Biochemist: The target is a putative IS200-like transposase from Marinobacter: MMEEMNWRKGRSVVYKNTIHLVFVTKYRRAVFTDEILTALEAIFRETCEQMGSELIECNGEGDHVHLIASVHPRHSISNFVGKLKGKSAYVLRRDYREEISPWLWGNHFWSPSYCAVSTGGASLDVVKNYVQKQQRPT

The starting nanobody, numbered sequentially along its chain, is: DVQLQESGGGLVQAGGSLRLSCAASGSFSYFYSVGWWRQAPGKEREFVARIRVKTYTRLADSVKGRFTISIDSAENTLALQMNRLKPEDTAVYYCFAKTLTQYWGQGTQVTVSS

Structure prediction before any mutation:
């Protein structure tokens, strides 16, 4: 209640949460190629923009993706993750079905779990470097 | 809201060439897939060519070696160069672009006479 009143007195939302997210494919299937990871980055970027947020980094390996995002404070982390997972799974099933079909035999593309860690300030550069060094598949 | 507009259609003799263009109201860099479909009278719409993120290009088997798809970043247009045209290439050609939403142009008529 006190926090809500304090934010209402502020005319603009000046605080965004920068978080490091890790999503893993269901059953850790090695679904991703360089093309699919590149498409995922575009999909995540658009989804972030639709949520008043910003994708800072996106990189991954065959069975997982790392994201660094600046999240608009109106969104809970769980809701933000739900949108990212939902939109990306939908688009991959719509547009990359032939490429991912060997691994599509279940209800969910992503594992229901995820890792989310707040980051920022001096630690942001360290986390960005870590994400950038992921070994992308061919 | 994205709008796509095709141009460059027309009548051409068999063996000839045409270049189709598609202009978008937004930057083509926002789309992760862009390309062309076509529909001949009385037939279902069929895939012709696409470019996905970076340079991942695919063409339908029926047009490989004859058609080339490209993006002109400076002009922000998607092009389909069609060479050695055949009467069976006669169709309405539709530009498409994909984000979370799929966008289609209104189509341009290509007619190849024998």
């Amino acid at each position: 209640m006190m926090e809500e009143m304090n934010w209402r007195k502020g005319r603009s939302v000046v605080y965004k949460n920068t978080i490091h997210l890790v999503f893993v494919t269901k059953y850790r299937r090695a679904v991703f190629t360089d093309e699919i990871l590149t498409a995922l980055e575009a999909i995540f970027r658009e989804t972030c923009e639709q949520m008043g947020s910003e994708l800072i980094e996106c990189n991954g390996e065959g069975d997982h993706v790392h994201l660094i995002a600046s999240v608009h404070p109106r969104h809970s982390i769980s809701n933000f993750v739900g949108k990212l997972k939902g939109k990306s799974a939908y688009v991959l099933r719509r547009d990359y079905r032939e490429e991912i079909s060997p691994w599509l035999w279940g209800n969910h593309f992503w594992s229901p779990s995820y890792c989310a860690v707040s980051t920022g300030g001096a630690s942001l550069d360290v986390v960005k470097n870590y994400v950038q060094k992921q070994q992308r598949p061919t | 809201d994205v709008q796509l507009q095709e141009s460059g259609g027309g009548l051409v003799q068999a063996g000839g060439s045409l270049r189709l263009s598609c202009a978008a109201s937004g930057s083509f860099s926002y789309f992760y897939s862009v390309g062309w479909w076509r529909q001949a009278p009385g037939k279902e719409r069929e895939f012709v060519a696409r470019i996905r993120v970076k340079t991942y290009t695919r063409l339908a088997d029926s047009v490989k070696g004859r058609f080339t798809i490209s993006i002109d970043s400076a002009e922000n247009t998607l092009a389909l160069q069609m060479n050695r045209l055949k009467p069976e290439d006669t169709a309405v050609y539709y530009c498409f672009a994909k984000t979370l939403t799929q966008y289609w142009g209104q189509g341009t008529q290509v007619t190849v006479s024998s």

Structural biologist: All the structures and binding effects here come from computation, not measurement.

Biochemist: Does Tyr32→Asp + Arg58→Ile + Leu100→Tyr in the binder favour binding or disfavour it?

Structural biologist: It strongly disfavours predicted binding. Originally, Tyr32 in CDR1 rests against target Ile43, Val91 and Asp95, Arg58 in CDR2 grazes target Glu98 and Glu99, and Leu100 in CDR3 meets target Glu46 and Lys87. Adding aspartate and removing arginine may suit this acidic surface poorly, but the mutant cannot be placed reliably.

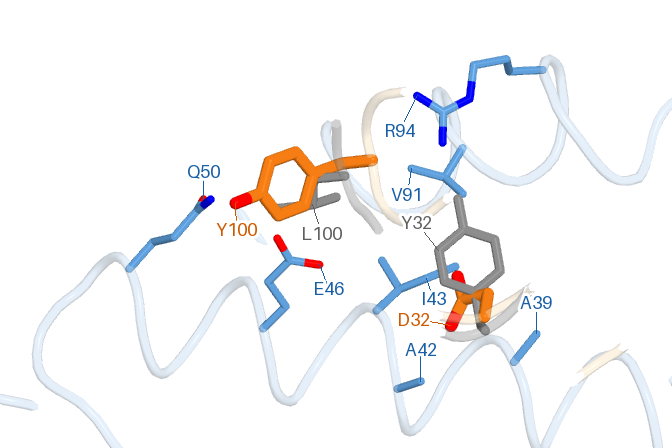
Leu100→Tyr + Tyr32→Asp overlaid on the starting pose, with old side chains gray, new ones orange and target residues, including Ile43, Glu46 and Val91, blue. The close-ups each come from a single predicted structure, whose polar contacts are dashed; some don't hold up in repeat predictions, and the text doesn't count them.

Biochemist: Does Val53→Asn + Tyr56→Asn + Leu100→Thr disrupt association with the target?

Structural biologist: Yes, severely in the model, leaving no dependable pose. In CDR2, Val53 normally covers target Thr38 and Ala39, while Tyr56 hydrogen-bonds to target Asp34 and leans on Glu35. The more polar replacements may sacrifice packing.

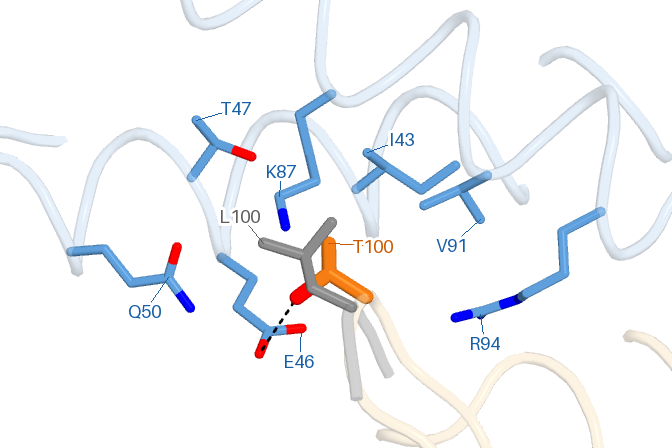
Leu100→Thr beside target Glu46, Lys87 and Arg94.

Biochemist: Does Lys54→Tyr + Thr99→Asp improve recognition?

Structural biologist: No, predicted recognition worsens greatly, and the pose is uncertain. Tyrosine cannot reproduce Lys54's salt bridge to target Asp34. Thr99 hydrogen-bonds to target Glu46, which aspartate would probably repel.

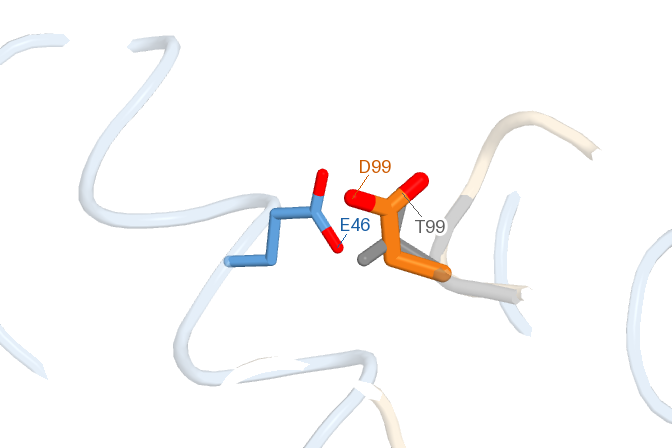
Thr99→Asp beside target Glu46.

Biochemist: Is Tyr32→Leu + Leu100→Lys likely to strengthen binding?

Structural biologist: No, much weaker binding is expected. Tyr32 hydrogen-bonds to target Arg94 and Asp95, and leucine lacks its hydroxyl. Lys100 might also repel target Lys87, though there is no trustworthy pose to check.

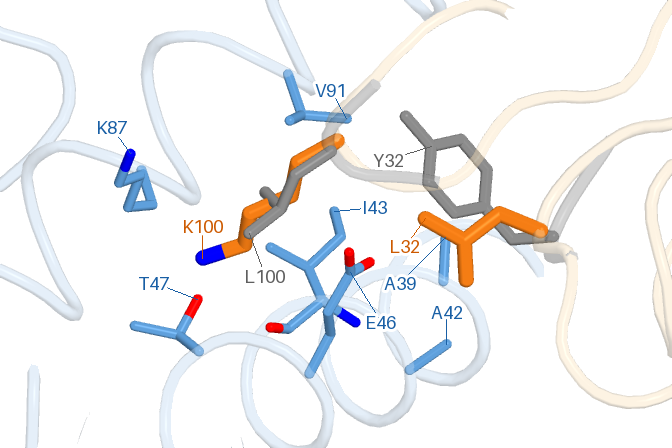
Leu100→Lys + Tyr32→Leu overlaid on the starting pose near target Ile43, Glu46 and Lys87.

Biochemist: Does Lys54→Tyr + Arg58→Gln + Leu100→Ala make it bind better?

Structural biologist: No, it is predicted to bind far worse, with no clear placement. Two positive charges disappear near target Asp34, Glu98 and Glu99, and alanine offers less packing surface than leucine. Either could matter.

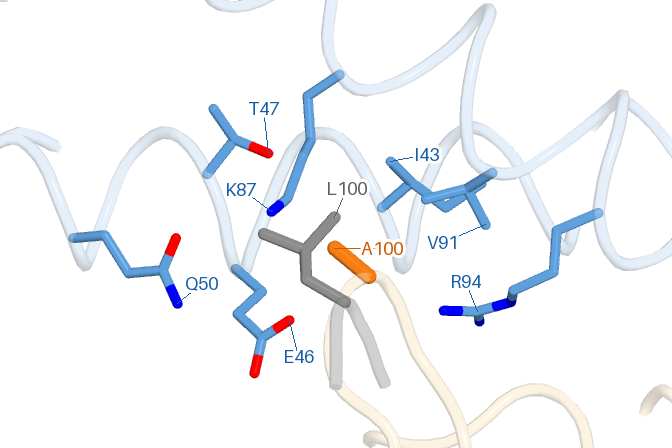
Leu100→Ala near target Glu46, Lys87 and Arg94.

Biochemist: Does Val53→Met + Leu100→Val strengthen binding?

Structural biologist: No, computed binding gets much weaker. Both positions stay hydrophobic, so shape may matter, either against target Thr38 and Ala39 or against Glu46 and Lys87. Without a reliable pose, that remains a guess.

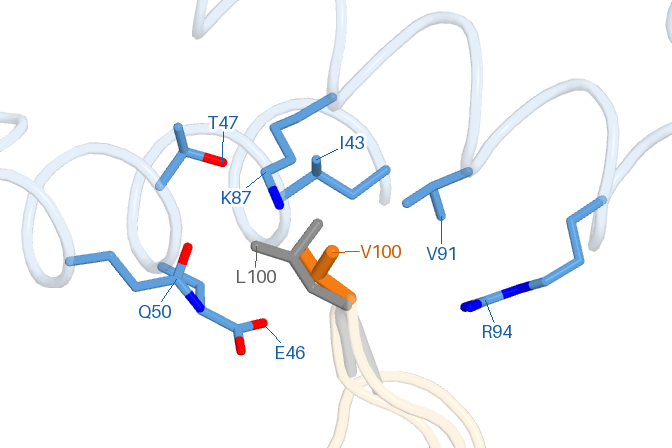
Leu100→Val with target Glu46, Lys87 and Val91.

Biochemist: Does Tyr56→Trp + Thr99→Ile + Thr101→Phe favour binding or disfavour it?

Structural biologist: It heavily disfavours it in the prediction, and the new contacts are unresolved. Tyr56 and Thr99 lose their hydroxyls, plausibly costing hydrogen bonds to target Asp34 and Glu46. Thr101 only brushes target Arg94 to begin with.

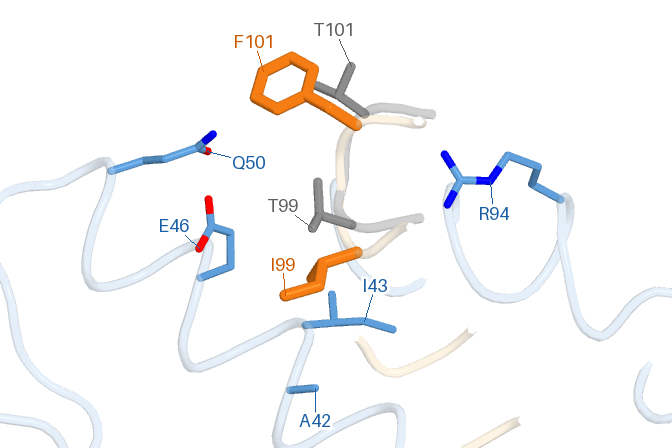
Thr99→Ile + Thr101→Phe near target Glu46 and Arg94.

Biochemist: Does Lys54→Tyr + Thr101→Glu disrupt association?

Structural biologist: Yes, modelled association weakens. The salt bridge to target Asp34 goes, and Tyr54 finds no lasting contact. Glu101, like threonine, merely grazes target Arg94. New packing of binder Arg52 against target Glu35 apparently cannot compensate.

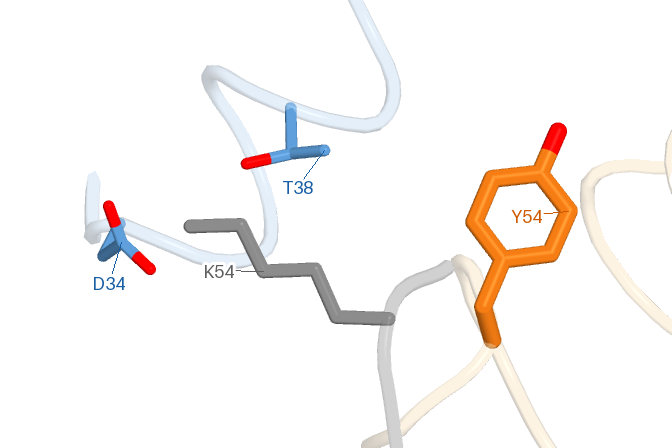
Lys54→Tyr beside target Asp34 and Thr38.

Biochemist: Does Tyr32→Glu + Thr99→Ile improve recognition?

Structural biologist: No, predicted recognition falls sharply, with no convincing pose. Glutamate replaces a ring lying against hydrophobic target Ile43 and Val91, probably a poor place for charge, and isoleucine's side chain cannot hydrogen-bond to target Glu46.

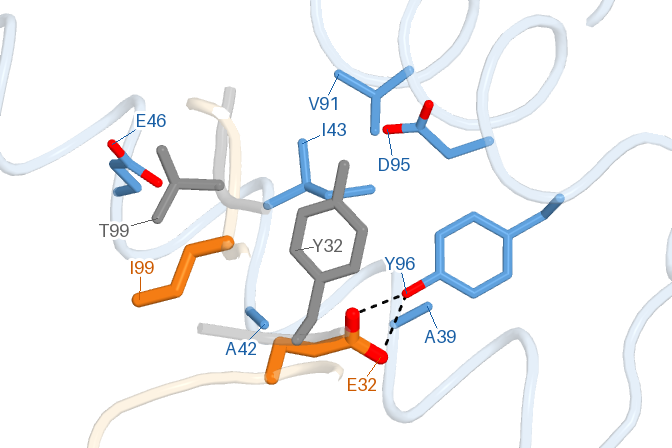
Tyr32→Glu + Thr99→Ile near target Ile43, Glu46 and Val91.

Biochemist: Is Ser33→Gln + Val53→Ile likely to strengthen binding?

Structural biologist: Yes, stronger binding is predicted, and this mutant replaces the starting design as the running best. Ile53, one carbon larger, keeps target Thr38 and Ala39 and adds Glu35. Gln33 just reaches target Asp95, whereas serine has no stable partner. Binder Tyr32 trades its hydrogen bonds to target Arg94 and Asp95 for one to Glu46, and gains packing on Ala42. The fit may be closer, but neither substitution can be credited alone.

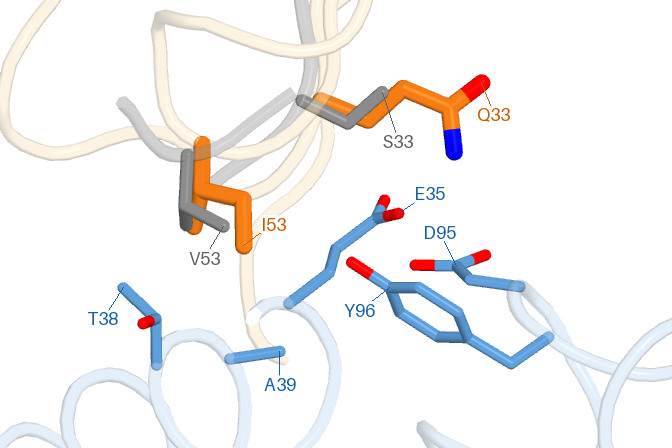
Val53→Ile + Ser33→Gln with target Glu35, Thr38, Ala39 and Asp95.

Biochemist: Does adding Lys54→Ser + Lys98→Thr make it bind better?

Structural biologist: No, modelled binding is far worse. Position 54 has no persistent contact before or after. Lys98 in CDR3, however, forms a salt bridge with target Asp95, which Thr98 hardly reaches. Binder Tyr32 also loses target Ile43 and Glu46, which may add to the cost.

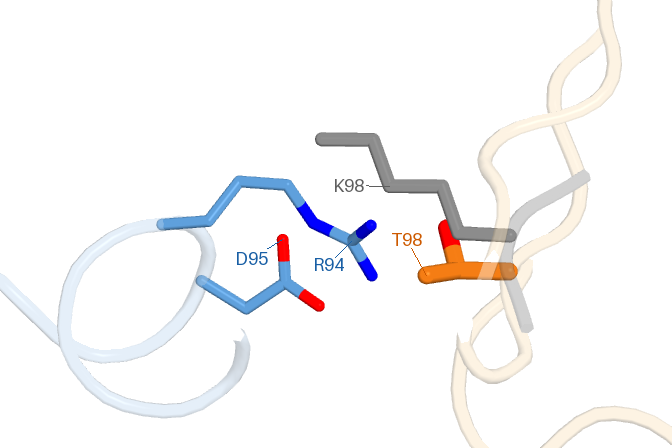
Lys98→Thr beside target Arg94 and Asp95.

Biochemist: Does Tyr56→Arg + Lys98→Trp + Thr99→Tyr strengthen binding?

Structural biologist: No, predicted binding gets much weaker, and placement is unreliable. The mutant gives up Tyr56's ring against target Glu35 and Lys98's charge beside target Asp95. Two new aromatics might also disturb the backbone hydrogen bond from position 99 to target Arg94.

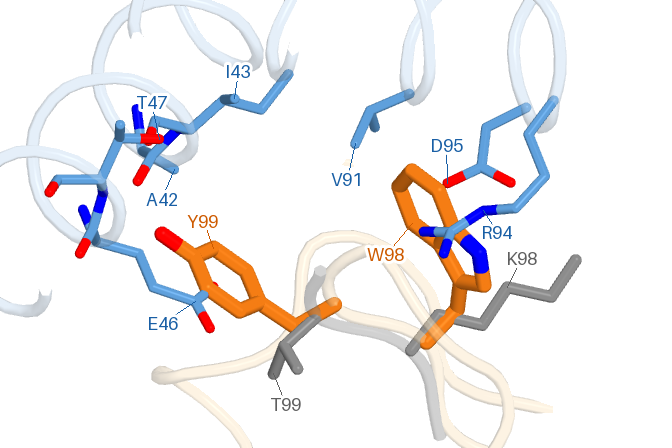
Lys98→Trp + Thr99→Tyr overlaid on the earlier pose near target Glu46, Arg94 and Asp95.

Biochemist: Does Ser29→Asp + Thr101→Ser favour binding or disfavour it?

Structural biologist: It strongly disfavours computed binding. Direct contacts don't explain this: position 29 still has no steady partner, and 101 still skims target Arg94. Binder Tyr32 shifts from target Ala42, Ile43 and Glu46 toward Arg94 and Asp95, suggesting an indirect effect.

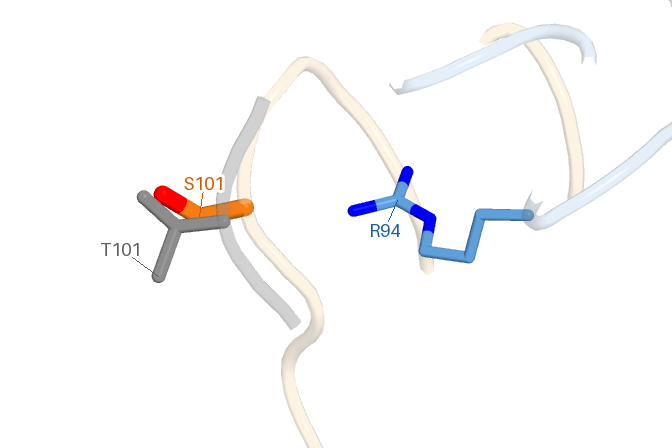
Thr101→Ser beside target Arg94.

Biochemist: Does Lys98→Arg + Leu100→Arg disrupt association?

Structural biologist: Yes, predicted association suffers badly, with no credible pose. Lys98 already sits near the like charge of target Arg94, and Leu100 touches target Lys87, so two arginines may crowd positive charges together.

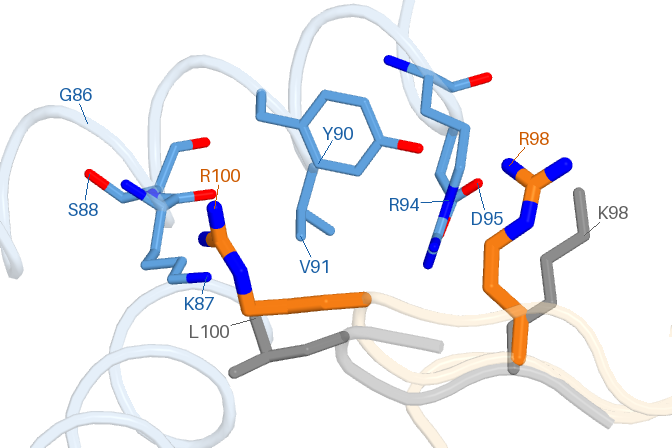
Leu100→Arg + Lys98→Arg overlaid on the earlier pose near target Lys87, Arg94 and Asp95.

Biochemist: Does Tyr30→Asn + Gln102→Leu improve recognition?

Structural biologist: No, modelled recognition worsens. Tyr30 lightly touches target Glu49, and Gln102 lies against target Arg94. Neither replacement holds a contact, and leucine may be a poor neighbour for that charge.

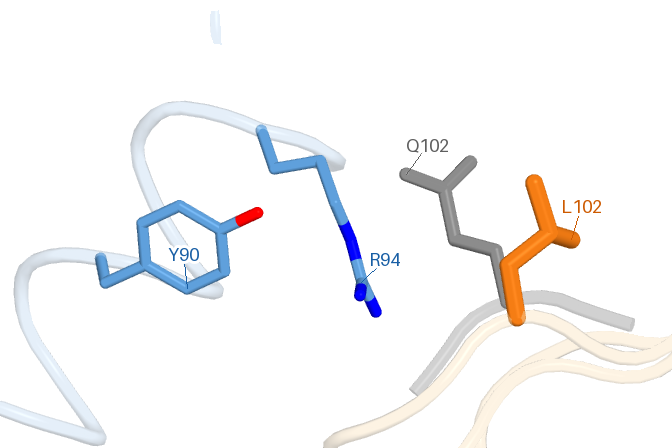
Gln102→Leu near target Tyr90 and Arg94.

Biochemist: Is Thr55→Gly + Lys98→Thr + Gln102→Glu likely to strengthen binding?

Structural biologist: Yes, according to the prediction, and all three join the running best. Glu102 keeps glutamine's packing on target Arg94 and adds a salt bridge. Thr98 gives up lysine's bridge to target Asp95 but hydrogen-bonds to both Arg94 and Asp95, presumably also easing repulsion. Position 55 has no regular contact either way, while binder Lys54 regains target Asp34 and binder Gln33 hydrogen-bonds to Asp95. Lys98→Thr fares badly alongside Lys54→Ser, so its value seems to depend on context.

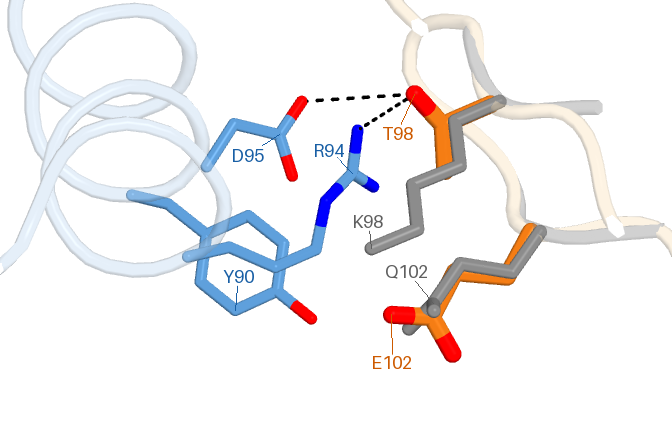
Lys98→Thr + Gln102→Glu with target Tyr90, Arg94 and Asp95.

Biochemist: Does Tyr32→Phe + Leu100→Tyr + Glu102→Gln make it bind better?

Structural biologist: No, it is expected to bind far worse. Phe32 keeps the packing but loses hydrogen bonds to target Ala42 and Glu46, and Gln102 loses the salt bridge to target Arg94. Tyr100 spreads onto target Ile43, Thr47 and Val91, yet drops the backbone bond to Glu46. Broader contact apparently cannot replace these polar links.

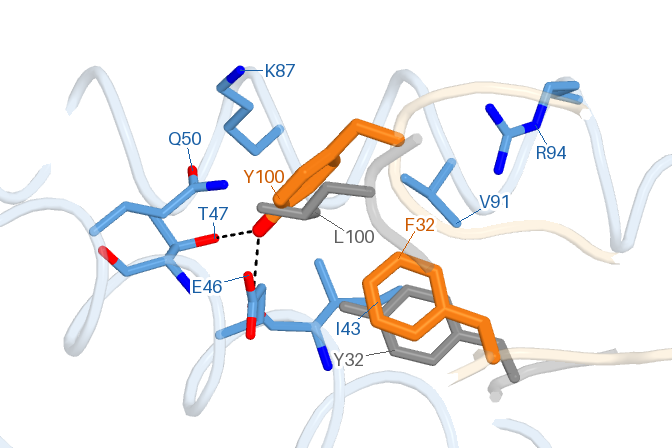
Leu100→Tyr + Tyr32→Phe near target Ile43, Glu46, Thr47 and Val91.

Biochemist: Does Ile53→Met + Thr99→Trp + Leu100→Asn strengthen binding?

Structural biologist: No, computed binding gets weaker. Met53 adds packing on target Ala42, and Trp99 on target Glu46. But Asn100 loses leucine's hold on Glu46, and binder Tyr32 and Gln33 lose their hydrogen bonds, which may outweigh those gains.

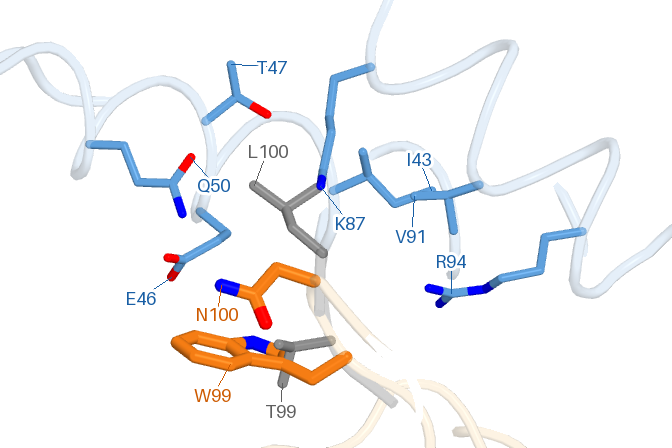
Leu100→Asn + Thr99→Trp near target Glu46, Lys87 and Arg94.

Biochemist: Which design is best overall?

Structural biologist: The one carrying Ser33→Gln + Val53→Ile + Thr55→Gly + Lys98→Thr + Gln102→Glu. It is predicted to bind far better than the start, with a confidently modelled interface: DVQLQESGGGLVQAGGSLRLSCAASGSFSYFYQVGWWRQAPGKEREFVARIRIKGYTRLADSVKGRFTISIDSAENTLALQMNRLKPEDTAVYYCFATTLTEYWGQGTQVTVSS

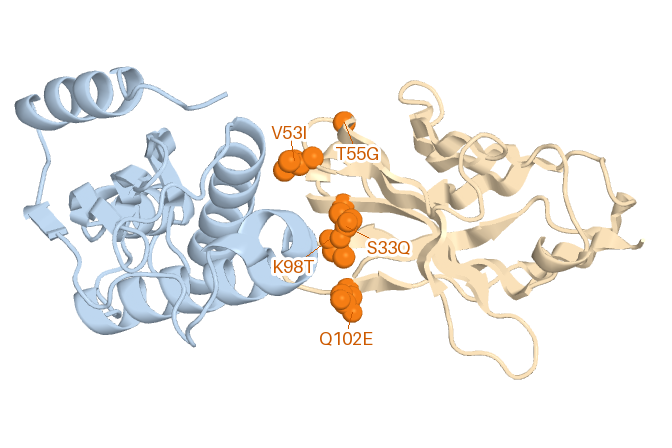
The final complex, with the target pale blue, the binder pale orange and side chains that differ from the start as orange spheres.

Biochemist: What does this target want from a binder?

Structural biologist: The predictions favour hydrophobic packing on its helices, surrounded by matched charges. Binder Tyr32 supplies a ring for target Ala42, Ile43 and Val91 and a hydroxyl for Glu46, while binder Ile53 covers target Thr38 and Ala39. CDR2 does best positive, with Arg50, Arg52, Lys54 and Arg58 facing the target's acidic Asp34, Glu35, Glu98 and Glu99.

Around target Arg94 and Asp95, the favoured binder combination is polar Gln33 and Thr98 with acidic Glu102. Binder Thr99 and Leu100 hold Arg94 through backbone hydrogen bonds, and Leu100 also engages target Glu46.

The predictions argue against replacing Tyr32, Thr99 or Leu100, stripping positive charge from CDR2 or adding it to CDR3. Every mutant combines substitutions, so each single-position preference remains an inference.